Engineer: The target is a DUF5615 family PIN-like protein from the Terrabacteria group: MLRLLSDENFNGDIVRGLFLRQPDLDLVRVQDVGLRKVDDQAILDWAANNERILLTHDRATMPDFAYERLARGEQMAGLFVVNDRMPVRQVIDELLLLIDCSEQPEWKGVVLYLPL

The starting binder is a nanobody: QVQLVESGGGLVQPGGSLRLSCAASGSLSNYAAYGWYRQAPGKQRELVAHIIGDRITKYADSVKGRFTISRDNAKNTVYLQMNSLKPEDTAVYYCNERVRVSAGGYYYRAELYDSWGQGTQVTVSS

Where does it sit?

Analyst: On a largely helical surface of the target. Numbering runs sequentially along each chain, without an antibody scheme. In the binder's CDR1, Y31 rests against target D93 and A33 against target C101. In CDR2, I52 covers target L97, C101 and S102, while I56 meets target W107, L112 and L116. In CDR3, R100 forms a salt bridge with target D100 and hydrogen bonds with target Q22 and the R21 backbone. All structures and outcomes here are model predictions, untested by experiment.

Engineer: What does G53A in CDR2 do?

Analyst: Predicted affinity is about unchanged, so the starting design remains the template, the best design so far on which each variant is built. Glycine grazes target L97, whereas alanine rests against target L116, with no evident benefit.

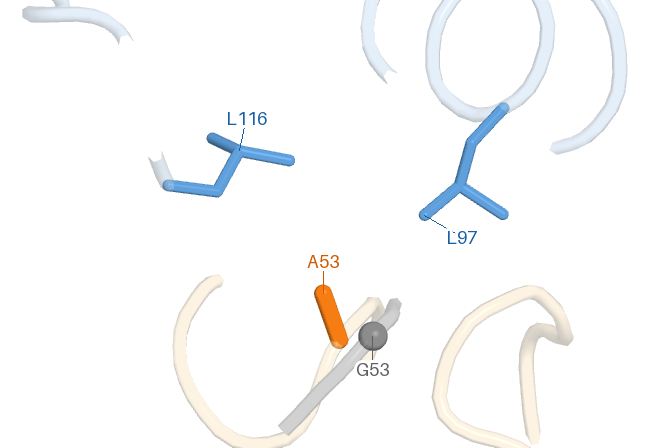
G53A beside target L97 and L116, with the old side chain gray, the new one orange and target residues blue. Throughout, dashed lines are the polar contacts of just the one model drawn; the description keeps to bonds found in a majority of the models.

Engineer: And R98L in CDR3?

Analyst: Predicted affinity decreases sharply. Arginine lies against target C101, but with leucine the binder cannot be placed reliably. Arginine's reach or charge may matter here.

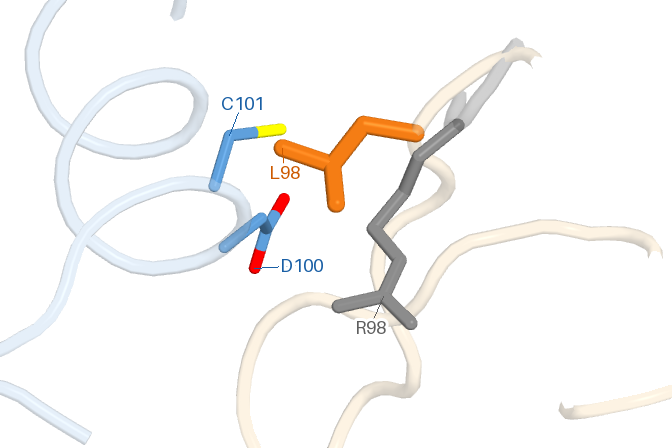
R98L near target D100 and C101, with the variant overlaid on the earlier pose.

Engineer: What about I52F in CDR2?

Analyst: It is predicted to impair binding severely. Isoleucine fits against target L97, C101 and S102, and phenylalanine leaves no dependable binding arrangement. The ring may be too bulky for that space.

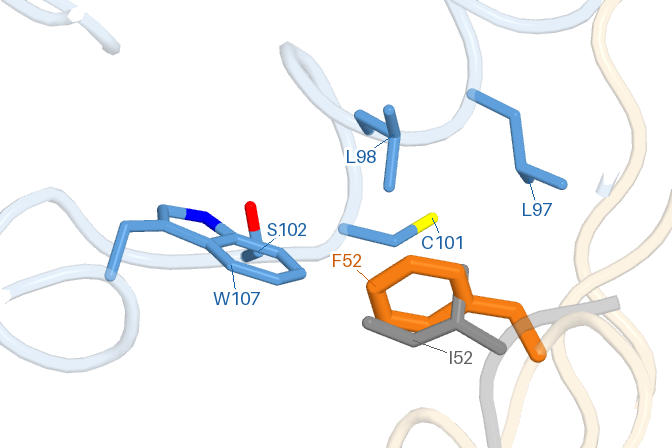
I52F among target L97, L98, C101, S102 and W107.

Engineer: How about K58R in CDR2 with V99R in CDR3?

Analyst: Predicted affinity increases, and this variant becomes the template. Like lysine, R58 lies against target E106, but it adds a hydrogen bond to that residue's backbone, while binder I56 loses target W107. Position 99 has no stable target contact before or after. The hydrogen bond is a plausible cause, but neither mutation is isolated.

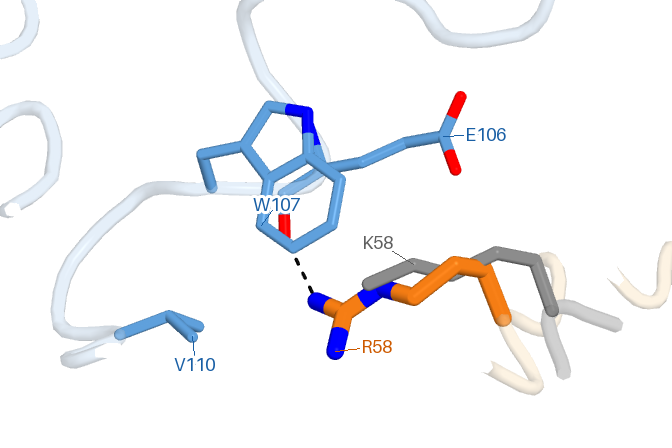
K58R beside target E106, W107 and V110.

Engineer: What happens with H50F and G53E, both in CDR2?

Analyst: The variant is far less likely to bind, by the model. Binder H50 touches target S102 and hydrogen-bonds to target E106 and the C101 backbone, while G53 skims target L97. The variant has no reliable placement. Phenylalanine cannot make those hydrogen bonds, and glutamate adds bulk and charge, so either could be responsible.

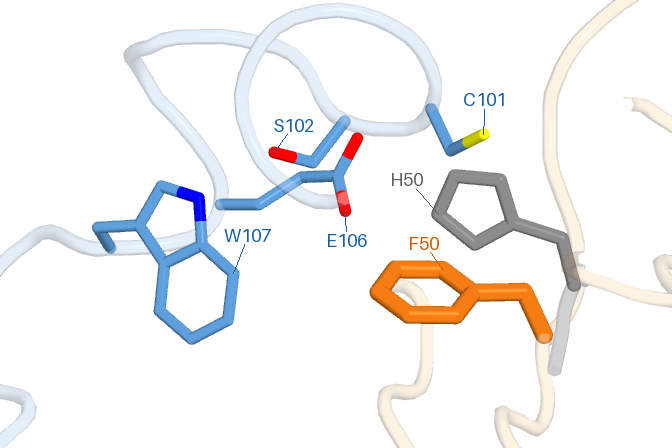
H50F among target C101, S102, E106 and W107.

Engineer: And Y108P in CDR3?

Analyst: Predicted affinity holds about level, and the template stays. Tyrosine only brushes target R21 and P23, and proline makes no lasting contact. Binder R58 gains a salt bridge with target E106, without net benefit.

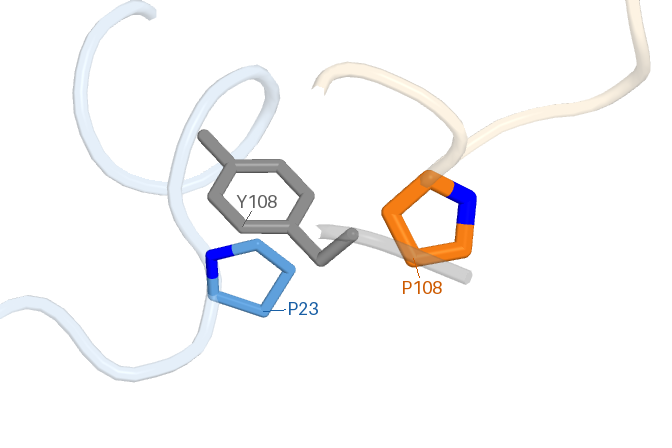
Y108P near target P23, with the old binder overlaid on the new pose.

Engineer: What does N30S in CDR1 do?

Analyst: It is predicted to improve binding and joins the template. Asparagine and the smaller serine both just graze target L97, and binder I52 loses its contact with target C101. These contacts do not explain the gain.

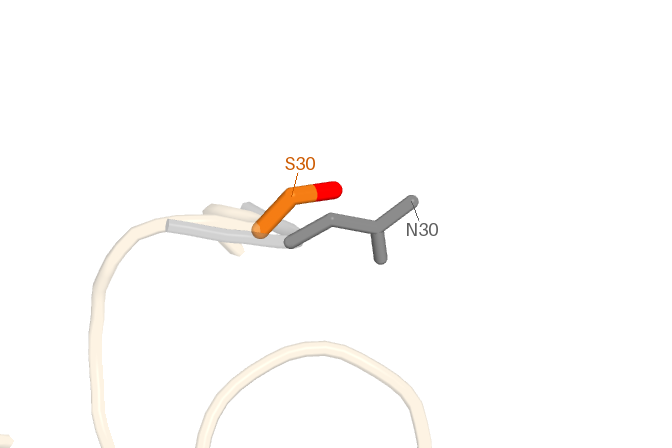
N30S, with no target residue close enough to be drawn.

Engineer: How does R98Y fare?

Analyst: Predicted affinity decreases. In this template, arginine touches target C101 and forms a salt bridge with target E103. Tyrosine spreads over target C101, S102 and E103, trading that bridge for a hydrogen bond. The binder shifts, and its R100 gains contacts, but its Y31 and L112 leave target D93 and D100 respectively. The lost charge and altered seating may outweigh the additions.

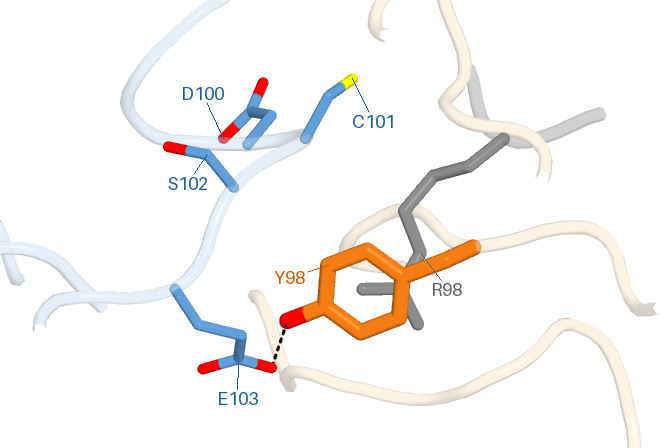
R98Y beside target D100, C101, S102 and E103.

Engineer: What about I52L with Y108G?

Analyst: The pair is predicted to impair binding. L52 keeps target L97 and adds C101, while G108 only skims target L20 and R21, where tyrosine rests on R21 and P23 in this template. Despite gains elsewhere, binder H50 and R58 lose hydrogen bonds to target E106 and its backbone respectively. Leucine's different branching or glycine's flexibility could be the cause.

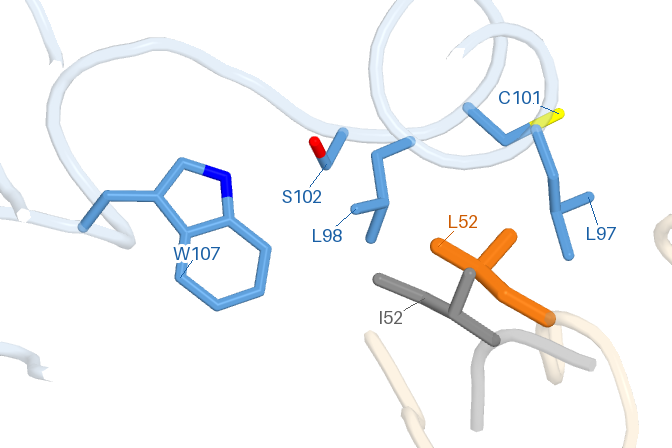
I52L among target L97, L98, C101, S102 and W107.

Engineer: And R58F?

Analyst: Predicted affinity increases greatly, making this the new template. Arginine hydrogen-bonds to the target E106 backbone and touches target W107. Phenylalanine gives up that bond and lies against both residues. Binder I52 also regains target C101 and S102, and binder I56 regains target W107. An aromatic ring beside the tryptophan seems to help the neighboring CDR2 residues settle in.

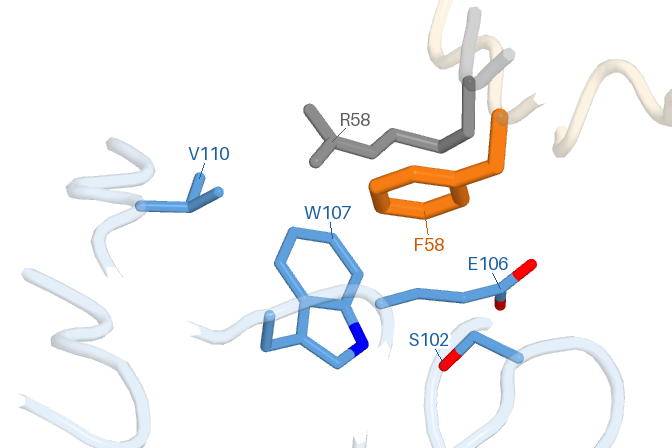
R58F beside target S102, E106, W107 and V110.

Engineer: What does F58I do?

Analyst: By the model, binding becomes much less likely. Isoleucine keeps target E106 but contacts S102 in place of W107, and binder H50 and R100 each lose a hydrogen bond. Hydrophobicity alone appears insufficient, and the ring's reach and flat shape probably matter.

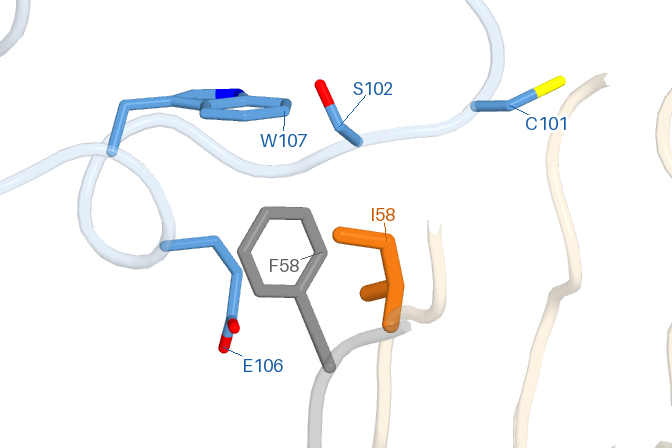
F58I beside target C101, S102, E106 and W107.

Engineer: How about R98W?

Analyst: There is a large decrease in predicted affinity. Tryptophan touches target C101 just as arginine does, but other CDR3 contacts change. Binder R109 and A110 pick up target D24 and D100 respectively, while binder R100 loses its bond to the target R21 backbone and binder L112 leaves target D100. The broad ring may disturb the loop.

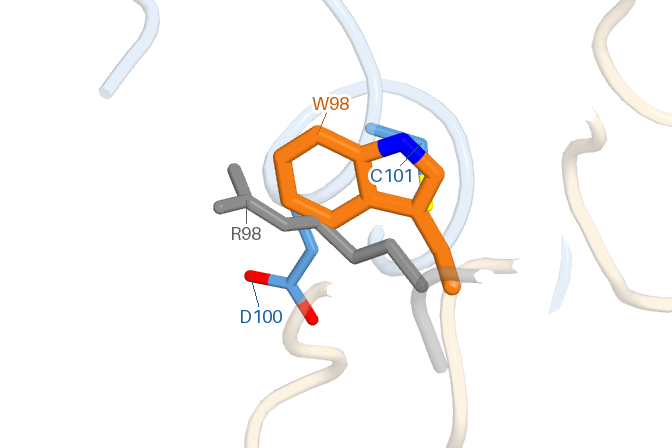
R98W near target D100 and C101.

Engineer: And F58K with D114E in CDR3?

Analyst: Together they are predicted to impair binding greatly. Lysine touches target E106 and bonds to its backbone, but lacks phenylalanine's contact with target W107. Neither acid at binder position 114 holds a target contact. Losing the ring is the likelier cause, given the other variants at 58, though D114E may contribute.

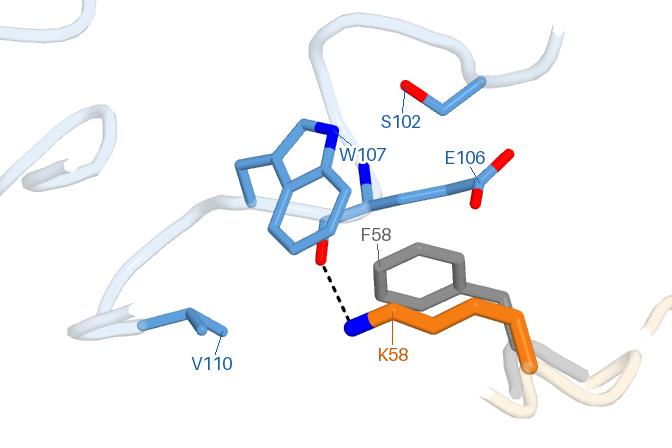
F58K beside target S102, E106, W107 and V110.

Engineer: What happens with R98G and L112E in the binder's CDR3?

Analyst: Predicted affinity decreases steeply. Glycine retains only a trace of arginine's contact with target C101, and glutamate loses leucine's hold on target D100. The binder shifts, and its R100 loses the bond to the target R21 backbone. Removing a positive charge and adding a negative one probably suits this acidic patch poorly, though the effects cannot be separated.

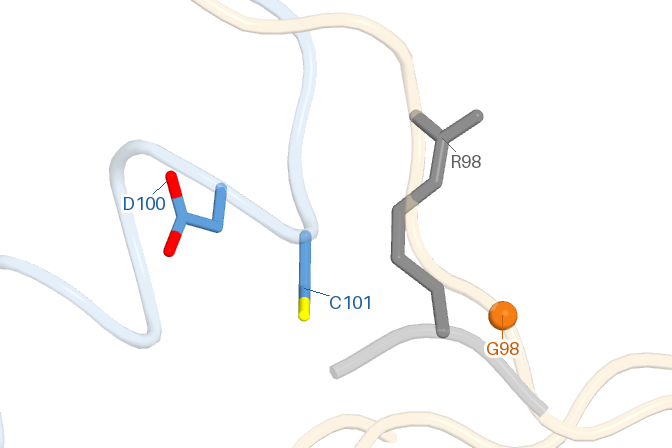
R98G near target D100 and C101.

Engineer: And S30V with L112E?

Analyst: This variant is less likely to bind, by the model. Valine, like serine, scarcely reaches target L97. Glutamate keeps leucine's contact with target D100 but puts two negative charges together, and binder R100 again loses its bond to the target R21 backbone. Repulsion is a reasonable explanation, although S30V may share the blame.

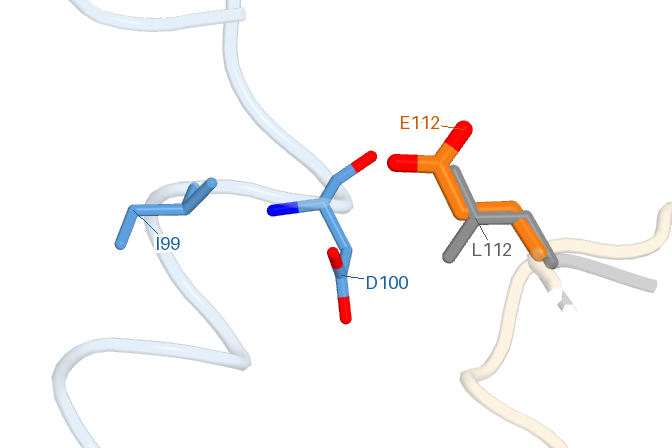
Binder L112E beside target I99 and D100.

Engineer: What does I56A in CDR2 do?

Analyst: It is predicted to impair binding. Isoleucine spans target W107, L112 and L116, whereas alanine reaches only target L112. Binder F58 also loses target W107, and new contacts from binder I52 and R55 do not compensate. This hydrophobic patch seems to need more than a methyl group.

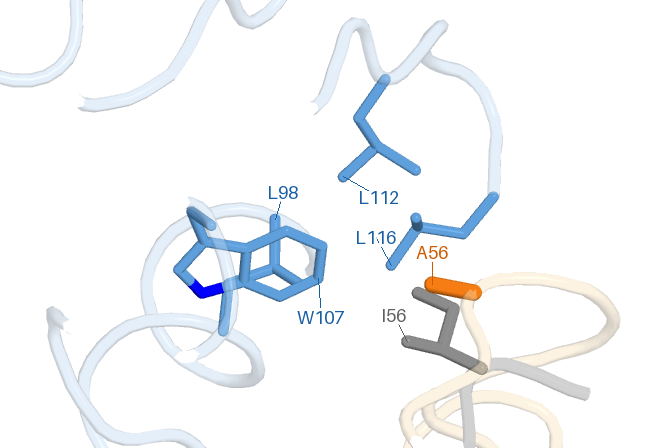
I56A among target L98, W107, L112 and L116.

Engineer: How does G53L fare?

Analyst: Predicted affinity decreases greatly. Leucine exchanges glycine's faint touch on target L97 for contact with target L116, while binder Y31, I52 and I56 lose target D93, S102 and W107 respectively. Since alanine reaches the same residue harmlessly in the starting design, leucine's extra bulk probably unsettles its neighbors.

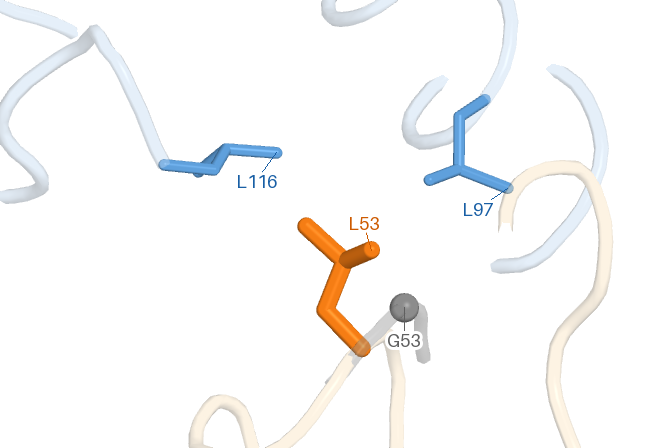
G53L beside target L97 and L116.

Engineer: What about A33F in CDR1?

Analyst: The model makes it far less likely to bind. Alanine touches target C101, and phenylalanine adds target L97 and S102. But the binder shifts, its I52 loses target C101 and S102, and its Y31 moves from target D93 to E94. The ring appears to compete for surface that I52 already covers.

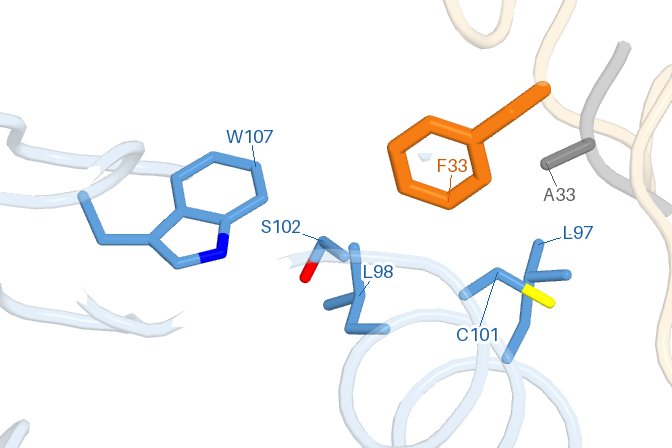
A33F among target L97, L98, C101, S102 and W107.

Engineer: Which design comes out best overall?

Analyst: The template carrying N30S, K58F and V99R relative to the start. Its predicted affinity is far higher than the starting design's, and its interface is modelled with confidence. Its sequence is: QVQLVESGGGLVQPGGSLRLSCAASGSLSSYAAYGWYRQAPGKQRELVAHIIGDRITFYADSVKGRFTISRDNAKNTVYLQMNSLKPEDTAVYYCNERRRVSAGGYYYRAELYDSWGQGTQVTVSS

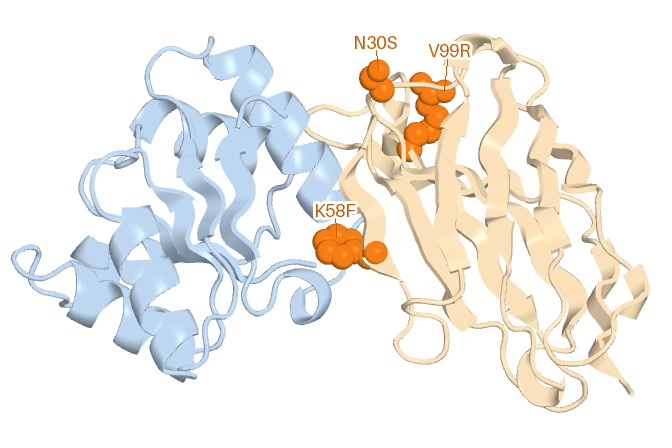
The whole final complex, with the target pale blue, the binder pale orange and side chains that differ from the start as orange spheres.

Engineer: So what does this target want from a binder?

Analyst: The predictions favor a closely fitted, largely hydrophobic CDR2: phenylalanine at 58 against target E106 and W107, isoleucine at 56 across target W107, L112 and L116, and isoleucine at 52 over target L97, C101 and S102. Beside these they favor small residues, with alanine at 33, glycine or alanine at 53, and serine over asparagine at 30.

The favored design also keeps polar contacts. Binder H50 hydrogen-bonds to target E106 and the C101 backbone, and binder R100 pairs with target D100, though no variant isolates either. At binder position 98, near the target's acidic D100 and E103, arginine is preferred to every replacement tried. Leucine at binder position 112 covers target D100 without bringing a like charge.

The predictions argue against bulky side chains at binder positions 33 and 53, a ring at 52, trimming 56 or losing the ring at 58, and more tentatively against an acid beside target D100. Extra contact at one position is a poor guide when it costs the contacts around it.